# Shaping a minibinder against an S1 motif domain

The starting design is a helical minibinder of 89 residues, and its target is an S1 motif domain-containing protein from Alphaproteobacteria.

Target sequence: MGPGGKVIREICESTGAKIDIDDDGTIKVAAVDNEAGQAAIDWVKSIVAEPELGVIYTGKVVKTVDFGAFVNFLGPRDGLVHISELLPGRVNKTTDVVKVDDEVKVKVIGFDDRGKVKLSMRLVDQETGADLEPEE

Starting design: GIIRRIKRLARRIRRAGGNRYIDMTIDALEDVLDGYDDEDIDEEFYEDSKSIIRSLIMLLKEDGGNAFAKELMELLEEFYEQYLKNVNN

In silico complex, binder last:
Amino acid sequence: MGPGGKVIREICESTGAKIDIDDDGTIKVAAVDNEAGQAAIDWVKSIVAEPELGVIYTGKVVKTVDFGAFVNFLGPRDGLVHISELLPGRVNKTTDVVKVDDEVKVKVIGFDDRGKVKLSMRLVDQETGADLEPEE
Amino acid sequence: GIIRRIKRLARRIRRAGGNRYIDMTIDALEDVLDGYDDEDIDEEFYEDSKSIIRSLIMLLKEDGGNAFAKELMELLEEFYEQYLKNVNN
Repeated sequence: MGPGGKVIREICESTGAKIDIDDDGTIKVAAVDNEAGQAAIDWVKSIVAEPELGVIYTGKVVKTVDFGAFVNFLGPRDGLVHISELLPGRVNKTTDVVKVDDEVKVKVIGFDDRGKVKLSMRLVDQETGADLEPEE
Repeated sequence: GIIRRIKRLARRIRRAGGNRYIDMTIDALEDVLDGYDDEDIDEEFYEDSKSIIRSLIMLLKEDGGNAFAKELMELLEEFYEQYLKNVNN
């Protein structure tokens, strides 16, 4: 747990919980109350969760570039919404559609060779969260 | 050719280390360039690739990678020249 150790320490400081993760993945939590303990557990789960193809997440735009937007959508994970995936139809500039700190709903549509996540906004109704193309 | 040289520079940039946005931008660049040769550079491919390359240059300058940014700007000029050869021939 190199980088994970720092994140675990931050969680402990933020929630007031003591967290220990065994080699088999068992999470042990000691906290001053149930709510703090559950918050710490939920936070750890979000860090270890793996993105799933076709699943919709709520994320936050963390950076925009000419070819799309980077969105933090699952714990520490960022994915790319390519400019062609921002809206149905043509988009001239990324910043015409989204800006940093926008909350957006994104569907995982693929992974690259290094496990980087490809995301789509155009396939998700941004108001309702509904999947606009649920089957292949 | 120019596409191969761009790919090679992208690998060097990744090996030198950077930030997560540089790394993800290199991934996007490799995706768009995959399967193309210099004679395949048409307007759409050129504009898509240019958009990613310019973004990478910007990110490198922000991260202090000015030498890599300069190399990439030179390759972008050569990329444009190859595109012009393709449309003029």

The binder lays its second and third helices across the target's strands and loops. Its Tyr21 and Met24 cover target Phe70, while its Thr25, Ala28, Ile52 and Ser55 surround target Phe67. Salt bridges reach the target's Lys63, Asp78, Arg114, Lys116 and Lys118.

All structures and binding effects here are model predictions, so experiments might show something different. Each mutant is built from and compared with the working design, the best one so far.

## N19S + S51A

Binder Asn19, in a loop, has no lasting contact with the target, and Ser51, in helix 3, grazes target Asp66 and Phe67. What happens when both shrink?

Prediction: The modelled interaction is essentially unchanged, and the working design stays. Ser19 remains free and Ala51 grazes the same pair, so neither lost polar group seems important.

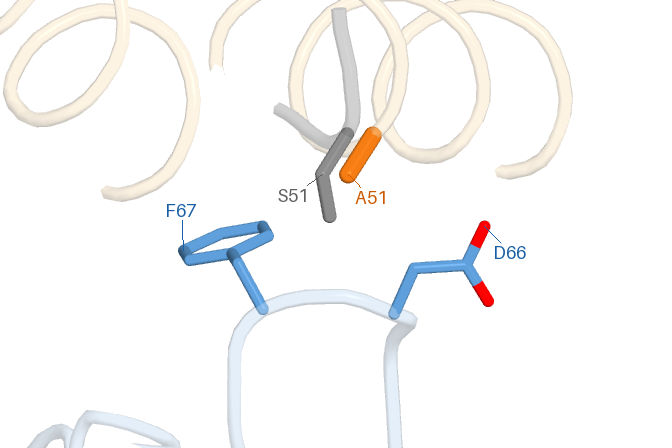
S51A beside target Asp66 and Phe67, with the old side chain gray, the new one orange and target residues blue. Here and below, any dashes link polar atoms that lie close in one sampled model; the text follows the consensus of the predictions, so the two can differ.

## M24L

Binder Met24, in helix 2, lies against target Phe70, Asp78, Gly79 and Lys116. How does another hydrophobic side chain fare here?

Prediction: The mutant is predicted to bind more weakly, and the model cannot place it reliably. Branched leucine may fit poorly where slender, flexible methionine can bend. Met24 stays.

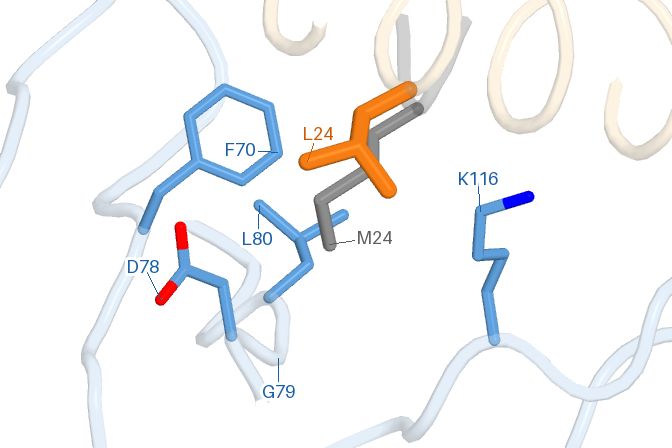
M24L with target Phe70, Asp78, Gly79, Leu80 and Lys116.

## T25V + L59V

Binder Thr25, in helix 2, rests on target Phe67, and Leu59, in helix 3, brushes target Lys63. What do two valines do?

Prediction: The modelled interaction gets weaker, the pose becomes uncertain, and the pair is dropped. Valine is a modest helix former, and losing the threonine hydroxyl or leucine's reach could also matter. Either mutation could be responsible.

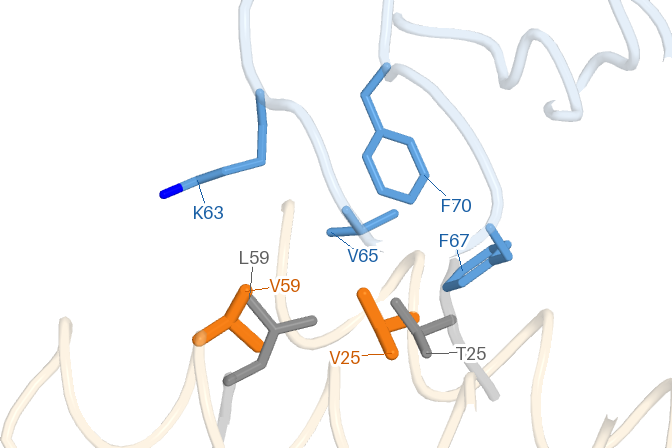
T25V + L59V near target Lys63, Val65, Phe67 and Phe70.

## E62A

Binder Glu62, in helix 3, forms a salt bridge with target Lys63. How much does trimming it to alanine matter?

Prediction: This mutant is predicted to bind far more weakly and has no dependable pose. Alanine cannot pair with lysine, which suggests that the bridge helps anchor this design. Glu62 is retained.

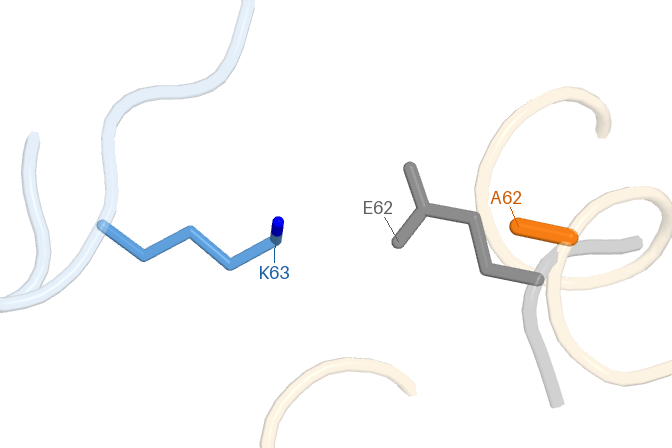
E62A next to target Lys63.

## D27S + D34K

Binder Asp27, in helix 2, bridges to target Arg114 but also sits near the like charge of target Asp112. Binder Asp34, in a loop, has no regular partner. What follows from replacing both acids?

Prediction: The modelled interaction gets much stronger, and this mutant becomes the working design. Ser27 rests against target Lys116, and Lys34 bridges to target Asp113. Binder Met24 loses touch with target Lys116, as does binder Ser55 with target Val65. Relieving repulsion and adding an opposite charge both plausibly suit this acidic spot, though their shares are unknown.

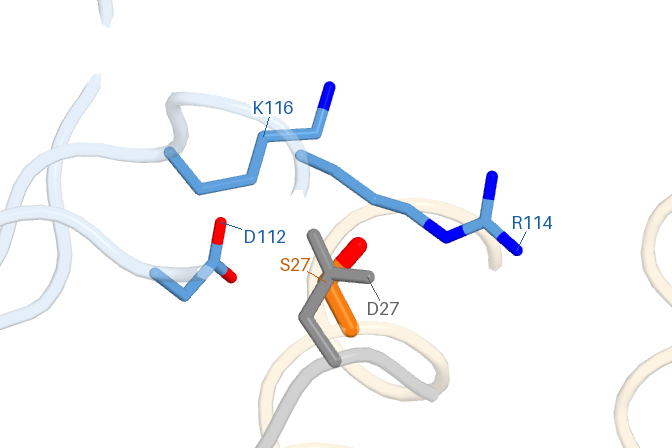
D27S among target Asp112, Arg114 and Lys116.

## R14K + D48E

Binder Arg14, in helix 1, leans on target Arg114 despite their shared charge, and Asp48, in helix 3, just reaches target His82. What if the side chains change while their charges stay?

Prediction: The mutant is predicted to bind more weakly and is set aside. Lys14 still meets target Arg114, and Glu48 now lies against target His82 and hydrogen-bonds to it. These contacts do not explain the decline.

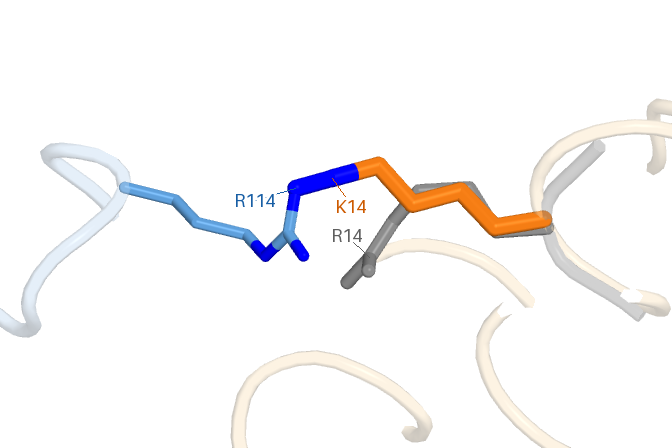
R14K beside target Arg114.

## R14Y + S27Y

Binder Arg14 still leans on target Arg114, and Ser27 touches target Lys116. How does the interface respond to a tyrosine at each position?

Prediction: The modelled interaction gets far weaker, with no trustworthy placement, so neither mutation is kept. A ring may crowd the space that serine occupies, although the loss of Arg14 could also contribute.

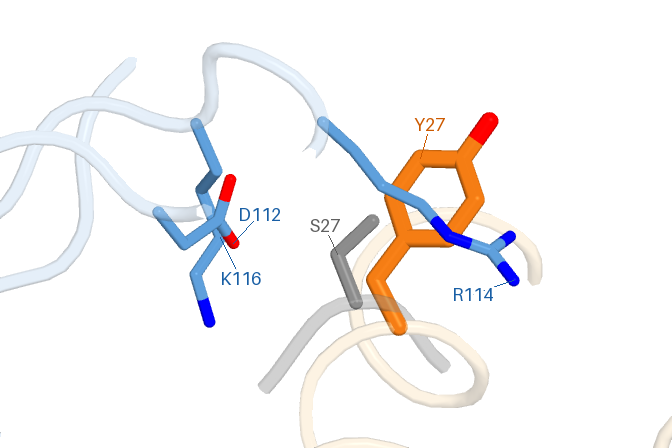
S27Y with target Asp112, Arg114 and Lys116.

## D31E

Binder Asp31, in helix 2, touches target Asp112 and bridges to target Lys118. Does one more methylene make a difference?

Prediction: The mutant is predicted to bind about as tightly, and Asp31 stays. Glu31 keeps the bridge to target Lys118 while lying near the negative charge of target Asp112. Either acid apparently reaches the lysine.

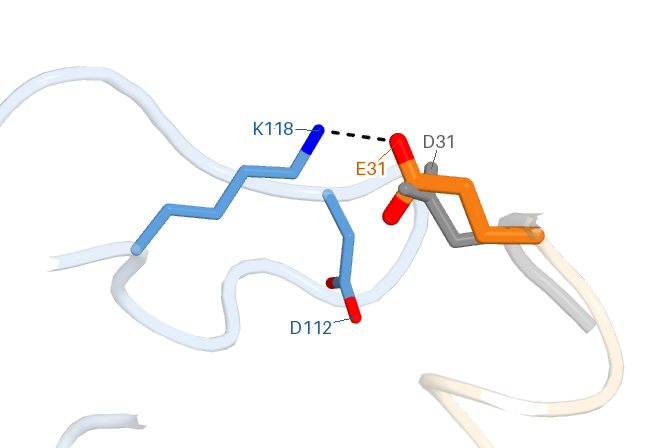
D31E with target Asp112 and Lys118.

## E30Q + I52E

In the working design, Glu30 in helix 2 bridges to target Arg114, and Ile52 in helix 3 presses against target Phe67. What comes of removing one negative charge and adding another?

Prediction: The mutant is predicted to bind much more weakly, its pose is unresolved, and it is discarded. Glutamine gives up the charge pairing, while glutamate puts a charge against an aromatic face. Either could be costly.

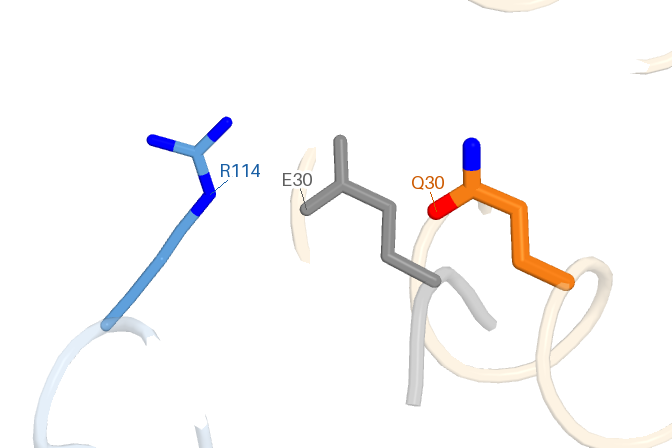
E30Q near target Arg114, with the mutant overlaid on the working design's pose.

## D31Y + K34L

Binder Asp31 pairs with target Lys118 and touches target Asp112, while binder Lys34 pairs with target Asp113. What happens with uncharged, more hydrophobic replacements?

Prediction: The modelled interaction gets far weaker, and no convincing pose emerges. Neither replacement can form a salt bridge, so this patch probably favors complementary charges over hydrophobic surface. Both original residues stay.

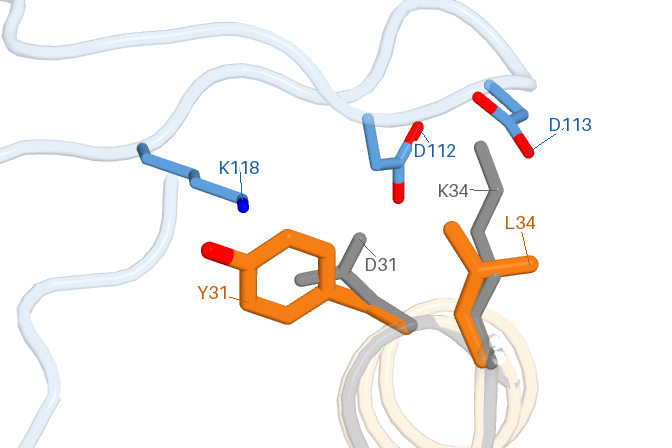
D31Y + K34L near target Asp112, Asp113 and Lys118, overlaid on the working design's pose.

## Y21F

Binder Tyr21, in helix 2, nestles against target Val62, Lys63 and Phe70. What is the effect of removing its hydroxyl?

Prediction: The mutant is predicted to bind more tightly and becomes the working design. Phe21 keeps all three contacts. The ring seems to do the work, and a hydroxyl may be costly to bury among these largely nonpolar surfaces.

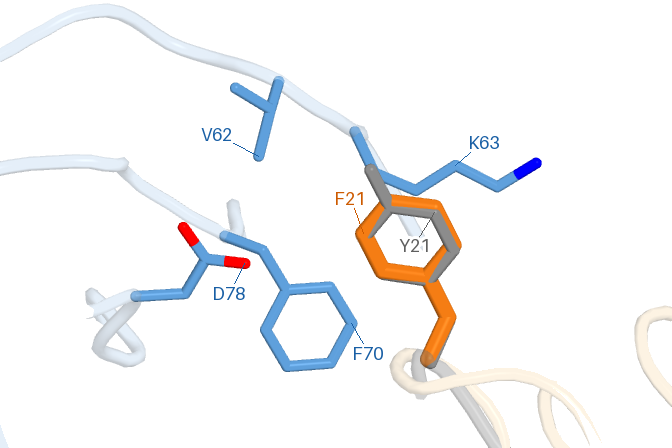
Y21F with target Val62, Lys63, Phe70 and Asp78.

## S49A

Binder Ser49, in helix 3, makes no persistent contact with the target. Does alanine, a good helix former, change anything?

Prediction: The modelled interaction holds level, and Ser49 stays. Ala49 is also clear of the target, and any benefit to the helix does not show.

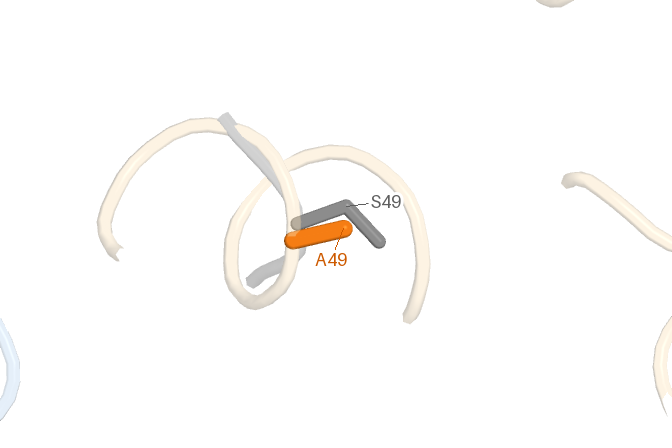
S49A, with no target residue near enough to draw.

## R20Y + E62N

Binder Arg20, in helix 2, bridges to target Asp78, and binder Glu62 bridges to target Lys63. How do neutral polar residues perform in their place?

Prediction: The modelled interaction gets much weaker, and the pair is rejected. Tyr20 lies against target Asp78 and hydrogen-bonds to it, but Asn62 finds no partner. One hydrogen bond likely cannot replace two salt bridges. The result agrees with E62A, without isolating either mutation.

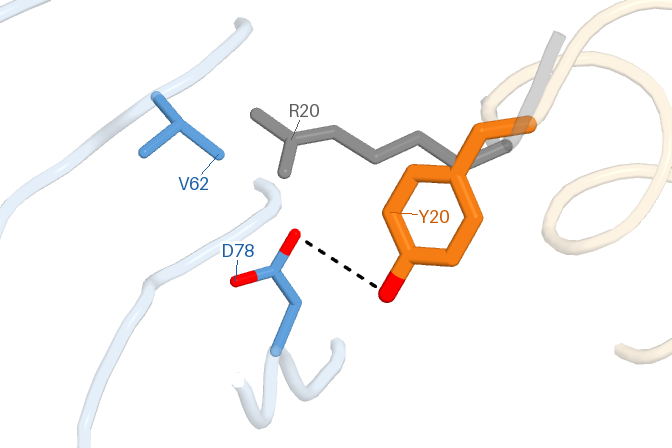
R20Y near target Val62 and Asp78.

## F21D + L59I

Binder Phe21 covers target Val62, Lys63 and Phe70, while binder Leu59 skims target Lys63 and Val65. What results from an acid at the first position and a leucine isomer at the second?

Prediction: The mutant is predicted to bind far more weakly and is not kept. Asp21 bridges to target Lys63 but leaves target Val62 and Phe70, and binder Glu62 loses its own bridge to that lysine. Binder Ile59 settles against target Lys63, Met24 regains target Lys116, and Arg20 hydrogen-bonds to the backbone of target Pro76. These gains apparently cannot offset the lost ring and bridge.

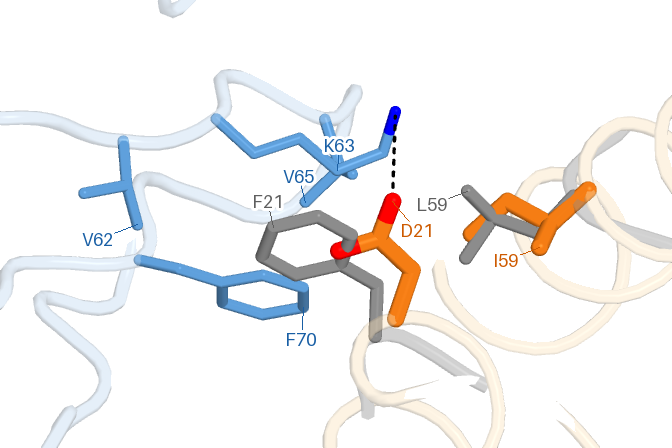
F21D + L59I with target Val62, Lys63, Val65 and Phe70.

## T25S + M58R

Binder Thr25 rests on target Phe67, while Met58, in helix 3, has no settled target contact. What do a smaller hydroxyl residue and a new positive charge bring?

Prediction: The modelled interaction gets stronger, and both mutations enter the working design. Ser25 still touches target Phe67, and Arg58 forms a salt bridge with target Asp66. That bridge is a plausible cause, but serine may contribute too.

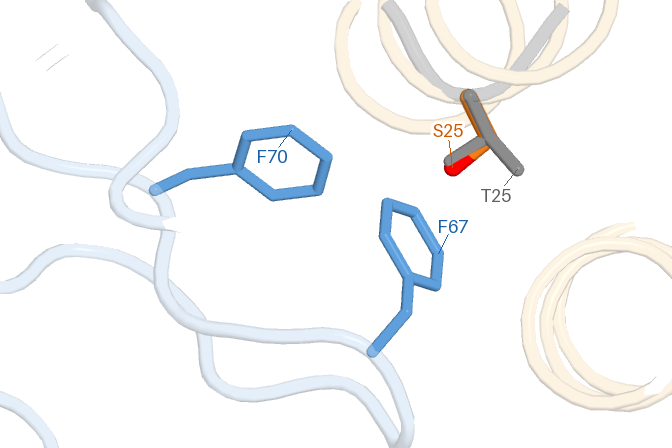
T25S beside target Phe67 and Phe70.

## E30R

Binder Glu30 pairs with target Arg114. What does reversing its charge do?

Prediction: The mutant is predicted to bind much more weakly, so Glu30 stays. Arg30 finds no partner, binder Asp31 loses touch with target Asp112, and binder Asp48 loses the hydrogen bond to target His82 that it makes in the working design. Trading attraction for repulsion is the likely cause, and the lost charge pairing echoes the earlier mutant containing E30Q.

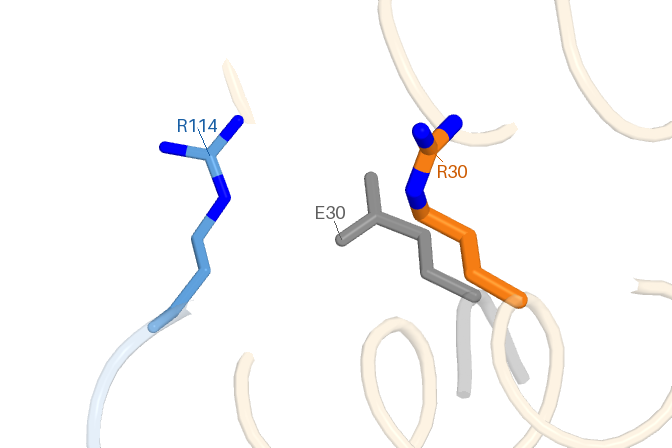
E30R next to target Arg114.

## S51A + F68L

Binder Ser51 lightly touches target Asp66 and Phe67, and binder Phe68, in helix 4, lies away from the interface. What happens when both get smaller?

Prediction: Modelled binding is about the same, and the working design stands. Ala51 keeps its glancing contacts and Leu68 makes none. Binder Asp48 loses its hydrogen bond to target His82, which suggests that this bond is dispensable.

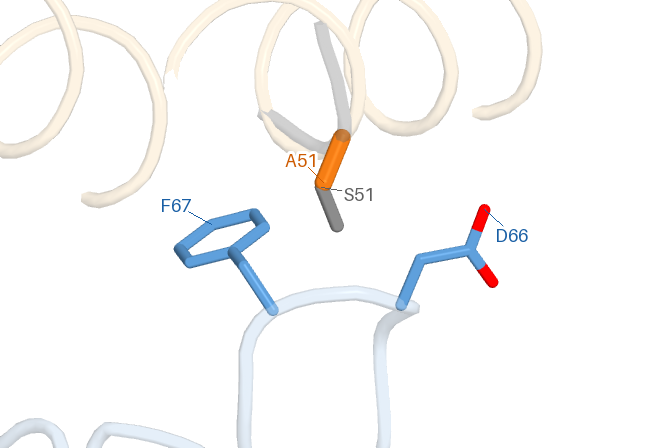
S51A near target Asp66 and Phe67.

## The final design

The best design carries Y21F + T25S + D27S + D34K + M58R. It is predicted to bind far more tightly than the starting design, and its interface is modelled with confidence.

Final sequence: GIIRRIKRLARRIRRAGGNRFIDMSISALEDVLKGYDDEDIDEEFYEDSKSIIRSLIRLLKEDGGNAFAKELMELLEEFYEQYLKNVNN

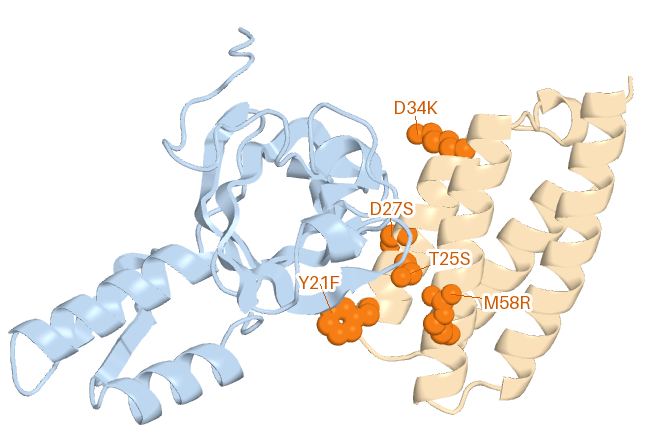
The final complex, with the target pale blue, the binder pale orange and side chains that differ from the start as orange spheres.

## What this target wants from a binder

The predictions favor a hydrophobic center. At binder position 21, phenylalanine suits target Val62, Lys63 and Phe70, and at position 24, methionine is preferred over leucine. Binder Ser25, Ala28, Ile52 and Ser55 enclose target Phe67. Mutants with an acid at position 21 or 52 fare badly, though each carries a second mutation.

Around that center, the models favor matched charges. Binder Arg20, Lys34 and Arg58 meet target Asp78, Asp113 and Asp66, respectively. Binder Asp23, Glu30 and Asp31 meet target Lys116, Arg114 and Lys118, with glutamate serving equally well at position 31. Binder Glu62 is also worth keeping, since both mutants lacking it fare badly, although its bridge to target Lys63 is not among the final contacts. Position 27 appears to suit a small, neutral residue, while positions 19, 49, 51 and 68 tolerate the modest changes tried.

The predictions argue against reversing the charge at binder position 30, placing an acid or a bulky ring at 27, and exchanging established salt bridges for neutral contacts. A new contact counts only alongside what the mutation gives up.